# Editing an antibody against a HalOD1 domain

An arginine stands out from a loop on an otherwise largely acidic face of the target, a HalOD1 output domain-containing protein from an unclassified Haladaptatus. The starting antibody Fv meets it with an aspartate from the heavy chain and a glutamate from the light chain. All structures and outcomes here come from a computational model, so they are plausible predictions that no experiment has checked.

Target sequence: MCANRASAVALEALVQYDDLDLDEMGLRLYDLVDPEALDSLFCHQEESAPSVEFEVCDATVHVWQSDGEIRARVNDEHD

Starting design: VH: QVQLQQSRAELARPGASVKMSCKASGYTFTNHNMQWVKQRPGQALEWIGYIAPKDGFTKNNQKFKDKATLTADKSSSTAYMQLSSLTSDDSAVYYCARDGLLSSYWGQGTTLTVSS VL: DIVLTQSPAILSVTPGDSVSLSCRASQSISFFVHWYQQRSHESPRLLITYAKYRASGIPSRFSGNGSGTDFTLNINSVETEDFGMYFCQQAYTPPETFGGGTKLEIK

Computed backbone of the complex, before any changes:
């Protein structure tokens, strides 16, 4: 079955993003996006490639599926 | 250095209420949720919930919805937990904890004893 | 509620031994597991966050792995200050829950 990959990919992207002080943010992922819902959305085999965005402080996390792989990116919206 | 200083041990009778405190220092109080955890001897830790001091939002374990009320005072950098309608099952050590994504700091605990 | 089952309940070892502590979840929780150490009469101390990331100031002899339902805390070459209780916690979905703990004790 699906291994909760979308939530894991999103968290990995956040942990690796240098411009956010995540230790100072005091956040649980479930306060930003429902990880069960996120993982369920990306588990649907018969659907279009899903795409989700959610905000963390001044940044946006984008989670999407491309070629069967779940990807995430953190974008700083200060531009 | 992050510090969470909890209020002193409490002794209470059944049916009473107590309000314990957790004073934060060494960080920006409104940037972090404050968690509350119960620990009875010989039992698993129990998550009570958290408060977001920035706006007072709380997320509570349904098990504690009628037992524990979480509040925060931004001006004193202090989180509070009130326990109501006390019974002997409420006897435990209660911890406050500040979570970041990669860190967690815990207070020293407040022991509550409920006895006749 | 998601149940976390830790095993073994007690682990008796000699300093210098390497050990693994297990935490199993009743449903998949991705890697949203945290590991804590609690020495006698002390507050819990975060060791590992999100299954594999070592918390600040934690010695490299501590490591974690796993995803889904099966998680492991590893302690390479146990030192005398490592004896105490170890808890896992899930923070995948509320209510957050803790395992019952593994006591690491001197043989």
């Amino acid at each position: 079955m699906c291994a909760n990959r979308a939530s894991a990919v999103a968290l990995e992207a956040l942990v690796q993003y240098d411009d956010l002080d995540l230790d100072e943010m005091g956040l649980r992922l479930y306060d930003l996006v429902d990880p069960e819902a996120l993982d369920s959305l990306f588990c649907h085999q018969e659907e279009s490639a899903p795409s989700v965005e959610f905000e963390v402080c001044d940044a946006t996390v984008h989670v999407w599926q491309s070629d069967g792989e779940i990807r995430a990116r953190v974008n700083d919206e200060h531009d | 250095q992050v510090q969470l200083q909890q209020s002193r041990a409490e002794l209470a009778r059944p049916g009473a209420s107590v309000k314990m405190s957790c004073k934060a220092s060494g960080y920006t109080f409104t940037n972090h949720n404050m968690q509350w955890v119960k620990q009875r001897p010989g039992q698993a830790l129990e998550w009570i919930g958290y408060i977001a001091p920035k706006d007072g939002f709380t997320k509570n374990n349904q098990k504690f919805k009628d037992k524990a009320t979480l509040t925060a005072d931004k001006s004193s950098s202090t989180a509070y937990m009130q326990l109501s309608s006390l019974t002997s099952d409420d006897s435990a050590v209660y911890y406050c904890a500040r979570d970041g994504l990669l860190s967690s700091y815990w207070g020293q605990g407040t022991t509550l004893t409920v006895s006749s | 509620d998601i149940v976390l089952t830790q095993s073994p309940a007690i682990l008796s070892v000699t300093p210098g031994d390497s050990v693994s502590l297990s935490c199993r979840a009743s449903q998949s929780i991705s890697f949203f597991v945290h590991w804590y150490q609690q020495r006698s009469h002390e507050s819990p101390r975060l060791l590992i966050t999100y299954a594999k990331y070592r918390a600040s100031g934690i010695p490299s002899r501590f490591s974690g792995n796993g995803s889904g339902t099966d998680f492991t805390l590893n302690i390479n070459s146990v030192e005398t200050e490592d004896f105490g209780m170890y808890f896992c916690q899930q923070a995948y979905t509320p209510p957050e829950t803790f395992g019952g703990g593994t006591k690491l004790e001197i043989k």

Numbering is sequential along each chain, with antibody residues marked heavy or light. The arginine is target Arg28, and its salt-bridge partners are heavy Asp99 and light Glu96. Each round edits the reference, meaning the best design so far, and is compared with it.

## The light chain and the target's first helix

Round 1 makes the edit light Phe32→Leu, in CDR-L1, and scores about level with the reference. The phenylalanine rests against target Ser7 and Leu29, while the leucine reaches only Leu29. A smaller hydrophobic side chain appears sufficient here, but with no clear gain the starting design remains the reference.

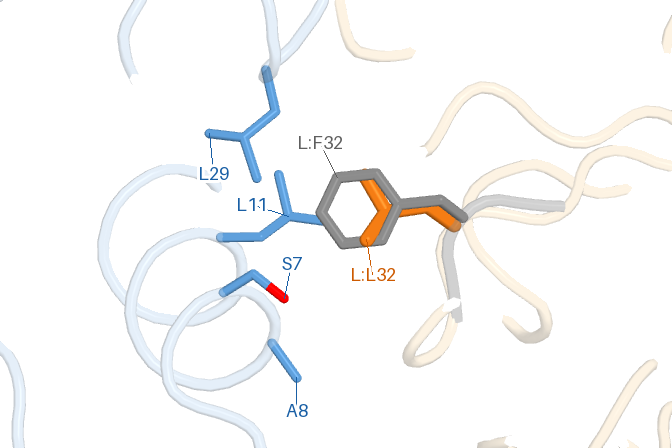
Light Phe32→Leu near target Ser7, Ala8, Leu11 and Leu29, with the old side chain gray, the new one orange and target residues blue. Dashes in these pictures mark polar contacts in a single prediction; the text goes by what most predictions agree on, which may be fewer bonds.

Round 2 combines heavy Leu101→Ile, light Phe32→Arg and light Glu96→Asp, and scores far below the reference. The model finds no reliable placement for the antibody, so only the old contacts can guide us. Heavy Leu101, in CDR-H3, lies against target Leu11 and Leu22. Light Glu96, in CDR-L3, pairs with target Arg28 and hydrogen bonds to Tyr30. A shorter aspartate might fall short of these partners, isoleucine changes the shape of a hydrophobic contact, and arginine brings charge beside target Leu29. Any of these could be responsible.

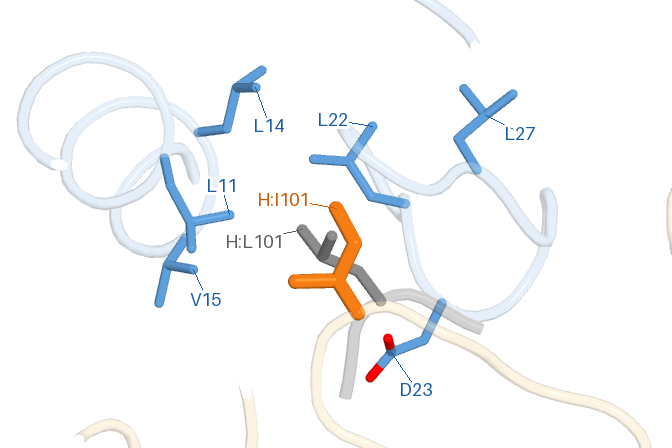
Heavy Leu101→Ile among target Leu11, Leu14, Val15, Leu22, Asp23 and Leu27.

In round 3, light Ser28→Arg, Ser30→Phe and Tyr50→Phe together are predicted to impair binding severely. No trustworthy complex emerges. In the reference, both CDR-L1 serines hydrogen bond to target Asn4, and light Ser30 also bonds to target Ser7. Light Tyr50, in CDR-L2, covers target Leu11. Replacing small polar residues with bulky ones plausibly disrupts the start of the helix, though the edits cannot be judged separately.

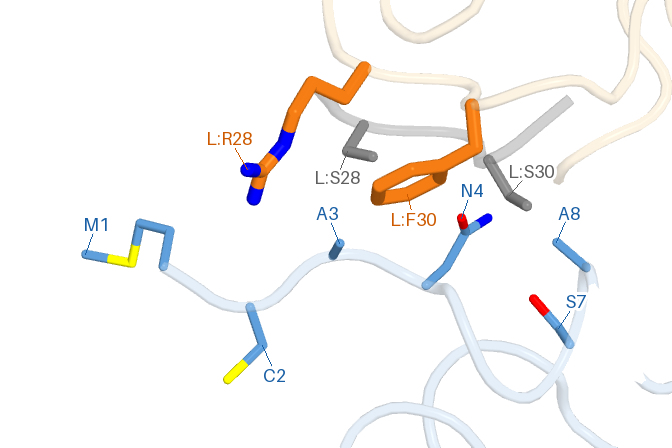
Light Ser30→Phe and Ser28→Arg beside target Met1 to Asn4, Ser7 and Ala8.

Round 4 brings heavy Arg98→Phe, light Ser30→Tyr and light Tyr50→Ser, and the design lands far below the reference. Its docking is again uncertain. Tyrosine has a hydroxyl, but holds it much farther from the backbone than light Ser30 does. Serine at light 50 gives up the ring that covers target Leu11. Heavy Arg98 only grazes target Asp23, although removing a positive charge near an acidic surface could also contribute.

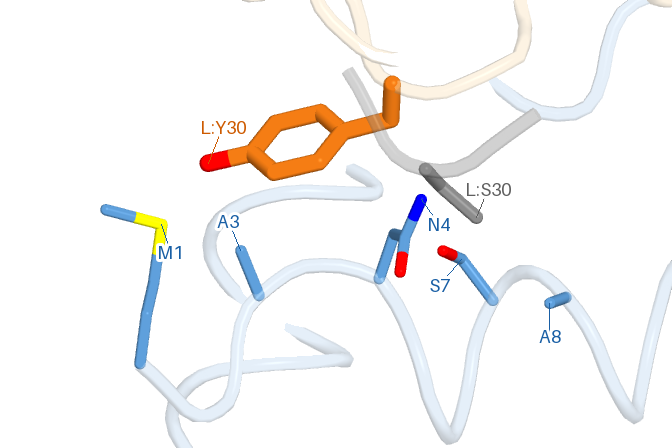
Light Ser30→Tyr beside target Met1, Ala3, Asn4, Ser7 and Ala8.

## The heavy chain and the approach to the arginine

Heavy Gly100→Ser, in round 5, leaves predicted binding essentially unchanged. The glycine, in CDR-H3, only brushes target Asp23 and Gly26. Serine settles against Asp23, and neighbouring heavy Leu101 gains a backbone hydrogen bond with target Met25. There is apparently room for a small side chain, but the edit is not kept at this stage.

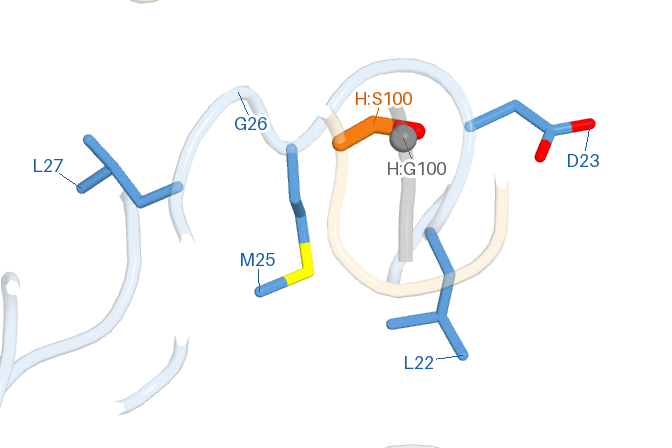
Heavy Gly100→Ser with target Leu22, Asp23, Met25, Gly26 and Leu27.

Round 6 joins heavy Asn33→Gly, heavy Gly100→Met and light Tyr50→Phe, and scores far below the reference. The model cannot settle on a binding arrangement. Heavy Asn33, in CDR-H1, has only marginal contact with target Gly26 and Asp31, so lost contacts explain little. Methionine may be too long for a space that accepts serine, or glycine may loosen CDR-H1. Light Tyr50 has now changed in three poorly scoring designs, but never alone, so its share is unknown.

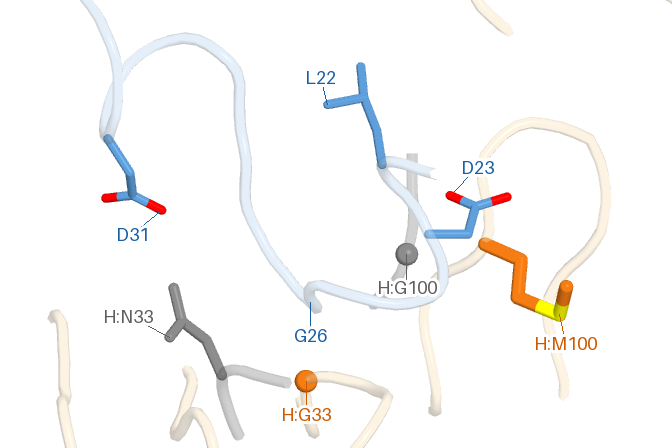
Heavy Gly100→Met and Asn33→Gly near target Leu22, Asp23, Gly26 and Asp31.

With heavy Leu101→Ser, round 7 scores about the same as the reference. Serine loses the contact with target Leu11, keeps the one with Leu22 and adds a hydrogen bond to the backbone of Leu27. The polar bond may offset the lost hydrophobic surface. The reference stays as it is.

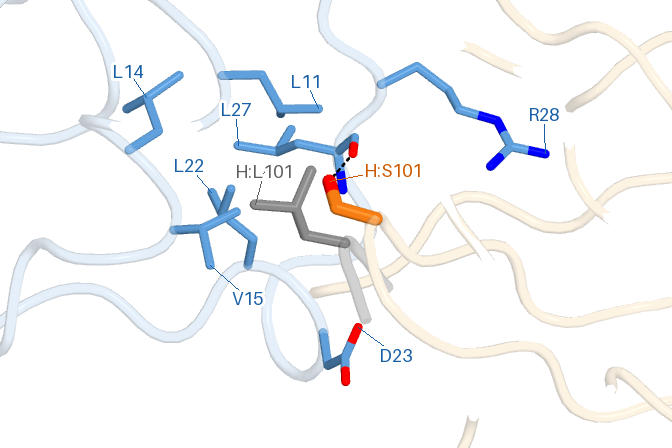
Heavy Leu101→Ser among target Leu11, Leu14, Val15, Leu22, Asp23, Leu27 and Arg28.

Round 8 combines heavy His32→Phe, heavy Gly100→Ser and light Phe32→Leu, and is predicted to improve binding. The histidine, in CDR-H1, hydrogen bonds to the backbone of target Asp23 and Glu24. Phenylalanine gives up those bonds and lies along target Glu24, Met25 and Gly26, while heavy Ser100 now bonds to the Asp23 backbone. Heavy Leu101 leaves target Leu11, meets Leu27 and Arg28, and gains the backbone bond with Met25. Light Leu32 still touches target Leu29.

The serine and leucine edits each made little difference alone. It is tempting to credit the phenylalanine, but it is not tested by itself, and the edits may cooperate. All three enter the new reference.

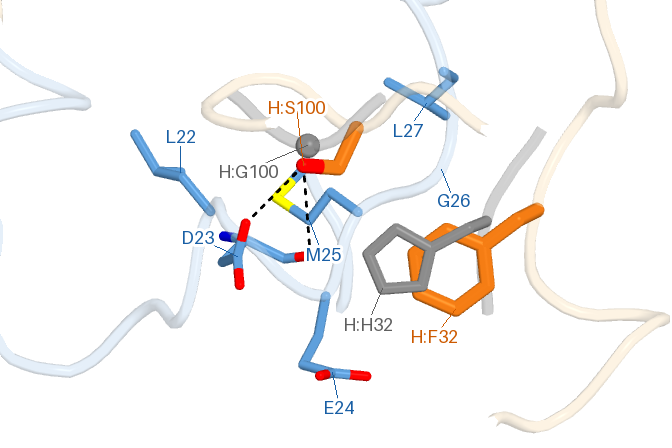
Heavy His32→Phe and Gly100→Ser along target Leu22 to Leu27.

## The light chain from Asn4 to Arg28

Light Ser30→Gln, in round 9, scores below the reference. Glutamine reaches target Ala8 and hydrogen bonds to Asp39, but abandons the serine's bonds to the Asn4 backbone and Ser7. Light Ser28 also loses its bond to target Asn4, and heavy Leu101 loses its backbone bond with target Leu22 and its contact with Arg28. Together with the aromatic variants, this suggests that the position suits a short polar side chain. Serine stays.

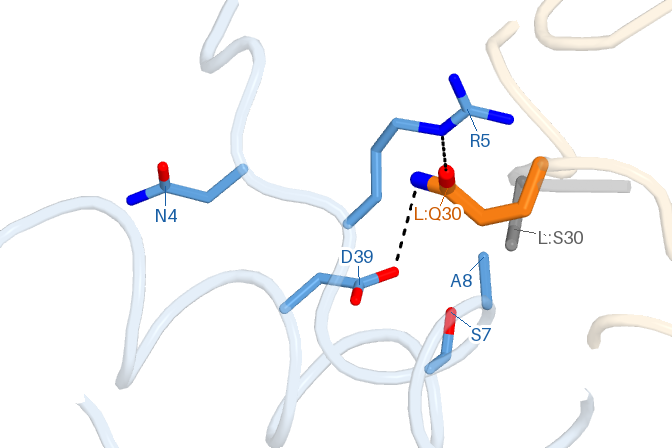
Light Ser30→Gln with target Asn4, Arg5, Ser7, Ala8 and Asp39.

In round 10, light Ala91→Val is predicted to improve binding. Both residues sit in CDR-L3 against target Arg28, and no new partner appears. Arginine has a long hydrocarbon stem beneath its charged tip, and the larger valine may fill the space beside it more snugly. The valine is carried forward.

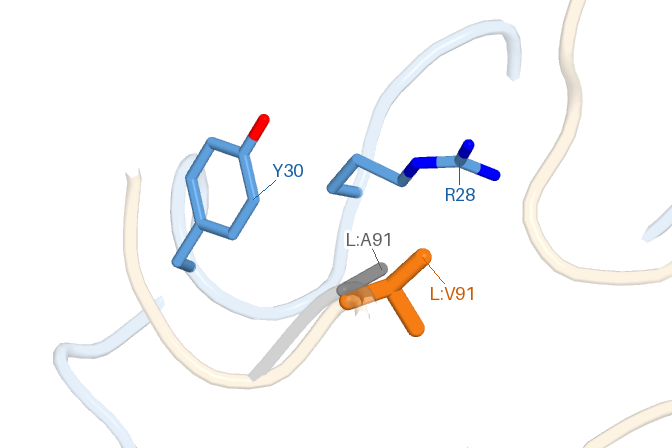
Light Ala91→Val beside target Arg28 and Tyr30.

Round 11 tries light Phe31→Leu, which scores above the reference. The CDR-L1 phenylalanine lies across target Ala8, Leu11 and Glu12. Leucine keeps Ala8 and Glu12 but lets go of Leu11, while light Tyr92 gains packing against target Asp39. The contacts alone do not clearly explain the gain, though a smaller side chain may let the light chain sit more comfortably on the helix. This design becomes the reference.

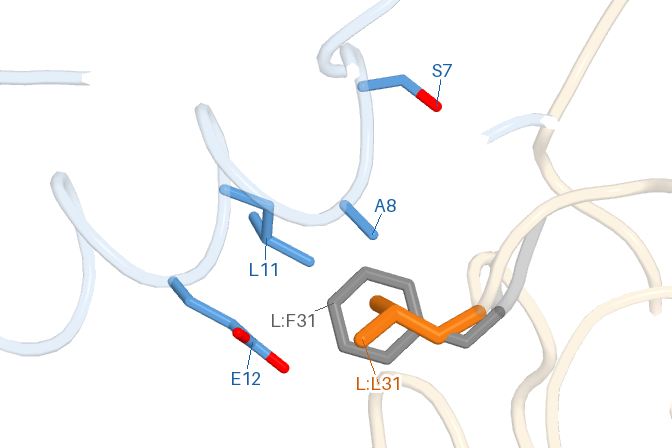
Light Phe31→Leu against target Ser7, Ala8, Leu11 and Glu12.

## Hydrophobic contacts around the central loop

Heavy Phe32→Leu, the edit of round 12, is predicted to impair binding. In the current reference the ring lies on target Glu24 and Gly26. Leucine touches both and adds Met25, but its neighbours rearrange. Heavy Asn33 now bonds to the target Gly26 backbone through its side chain instead of its own backbone. Heavy Ser100 trades a bond to target Asp23 for one to the Leu22 backbone, and heavy Leu101 loses target Leu27. A flat, nonpolar ring may hold this region in better register, and phenylalanine is retained.

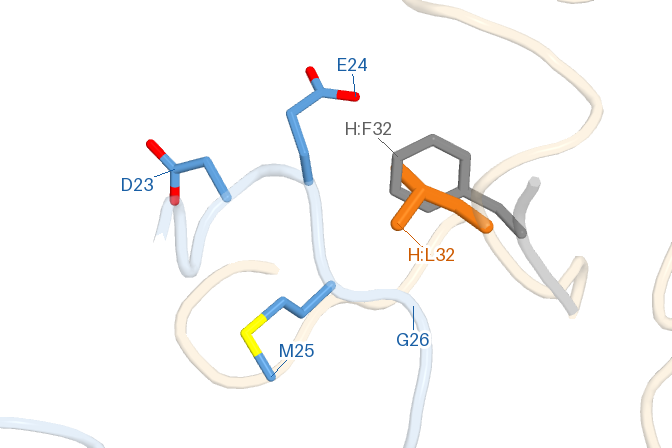
Heavy Phe32→Leu over target Asp23, Glu24, Met25 and Gly26.

Round 13 applies heavy Phe32→His, light Leu32→Phe and light Pro94→Val, and falls below the reference. The first two edits restore starting residues. Histidine keeps contact with target Glu24 and Gly26, light Phe32 adds target Ser7 to Leu29 and Pro35, and valine takes the proline's place against target Tyr30. Elsewhere, heavy Asn33 gains a bond to target Asp31, and heavy Leu101 swaps target Leu27 for Leu29. Heavy Lys59 loses target Tyr30, and heavy Ser100 again loses a bond to target Asp23. The result agrees with round 8, but the proline edit prevents a clean comparison, and none of these edits is kept.

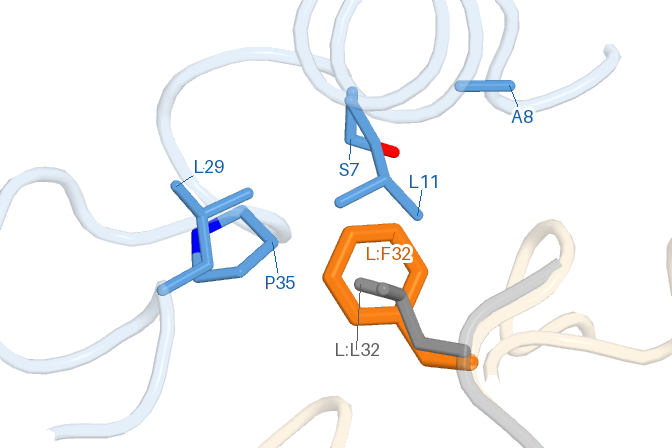
Light Leu32→Phe with target Ser7, Ala8, Leu11, Leu29 and Pro35.

In round 14, heavy Leu101→Val scores far below the reference. By now the leucine nestles among target Leu22, Met25, Leu27 and Arg28, with backbone hydrogen bonds to Leu22 and Met25. Valine retains only the packing on Leu22. Heavy Asn33 also loses its backbone bond with target Gly26, and heavy Leu102 and light Leu32 lose contacts. Size alone is an incomplete explanation, since serine was tolerated in the starting design. Valine, like the isoleucine of round 2, branches next to the backbone, which may distort this loop, and it lacks serine's compensating hydroxyl. Leucine stays.

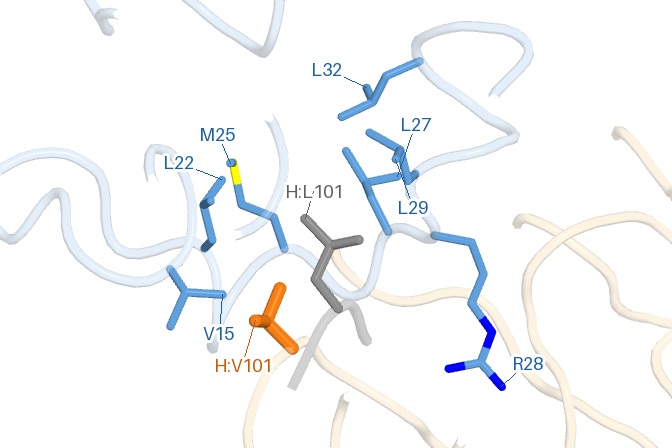
Heavy Leu101→Val among target Val15, Leu22, Met25, Leu27, Arg28, Leu29 and Leu32.

Light Leu32→Ile, in round 15, makes no clear difference to predicted binding. Leucine touches target Leu29 and Pro35, whereas isoleucine touches only Pro35, and heavy Tyr50 picks up target Tyr30. This position seems to accept several hydrophobic shapes. The reference is unchanged.

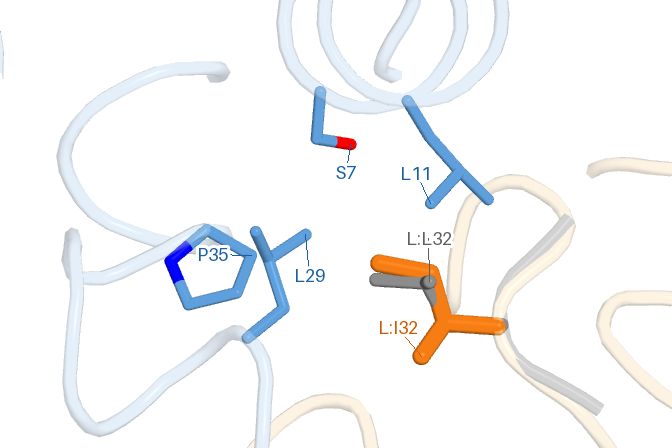
Light Leu32→Ile near target Ser7, Leu11, Leu29 and Pro35.

## The resulting interface

The best design is the one from round 11. It carries heavy His32→Phe and Gly100→Ser with light Phe31→Leu, Phe32→Leu and Ala91→Val. It scores far above the starting design, and its interface is modelled with confidence.

Final design: VH: QVQLQQSRAELARPGASVKMSCKASGYTFTNFNMQWVKQRPGQALEWIGYIAPKDGFTKNNQKFKDKATLTADKSSSTAYMQLSSLTSDDSAVYYCARDSLLSSYWGQGTTLTVSS VL: DIVLTQSPAILSVTPGDSVSLSCRASQSISLLVHWYQQRSHESPRLLITYAKYRASGIPSRFSGNGSGTDFTLNINSVETEDFGMYFCQQVYTPPETFGGGTKLEIK

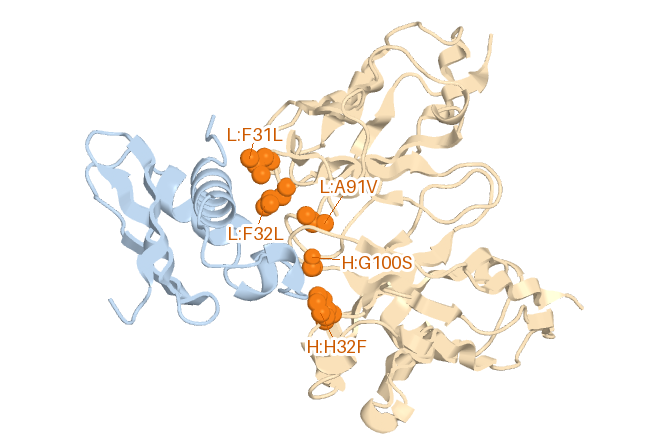
The final complex, with the target pale blue, the antibody pale orange and the side chains that differ from the start shown as orange spheres.

The predictions favor surrounding target Arg28 with both charge and hydrophobic packing: heavy Asp99 and light Glu96 form salt bridges, while light Val91 and heavy Leu101 lie alongside. The acidic pair is present throughout the well-scoring designs, though neither is tested alone. Along target Leu22 to Leu27, the model prefers phenylalanine at heavy 32, a small serine at heavy 100 bonding to Asp23, and leucine at heavy 101 with its backbone bonds intact.

At the first helix, the predictions favor short hydrogen-bonding residues at light 28 and 30, and leucine over phenylalanine at light 31. Light Tyr50 covers target Leu11, light Lys52 pairs with target Glu12, and light 32 tolerates a range of hydrophobic residues. The clearest things to avoid are valine at heavy 101, a longer side chain at light 30 and leucine in place of the ring at heavy 32, each of which disturbs modelled contacts beyond the edited position.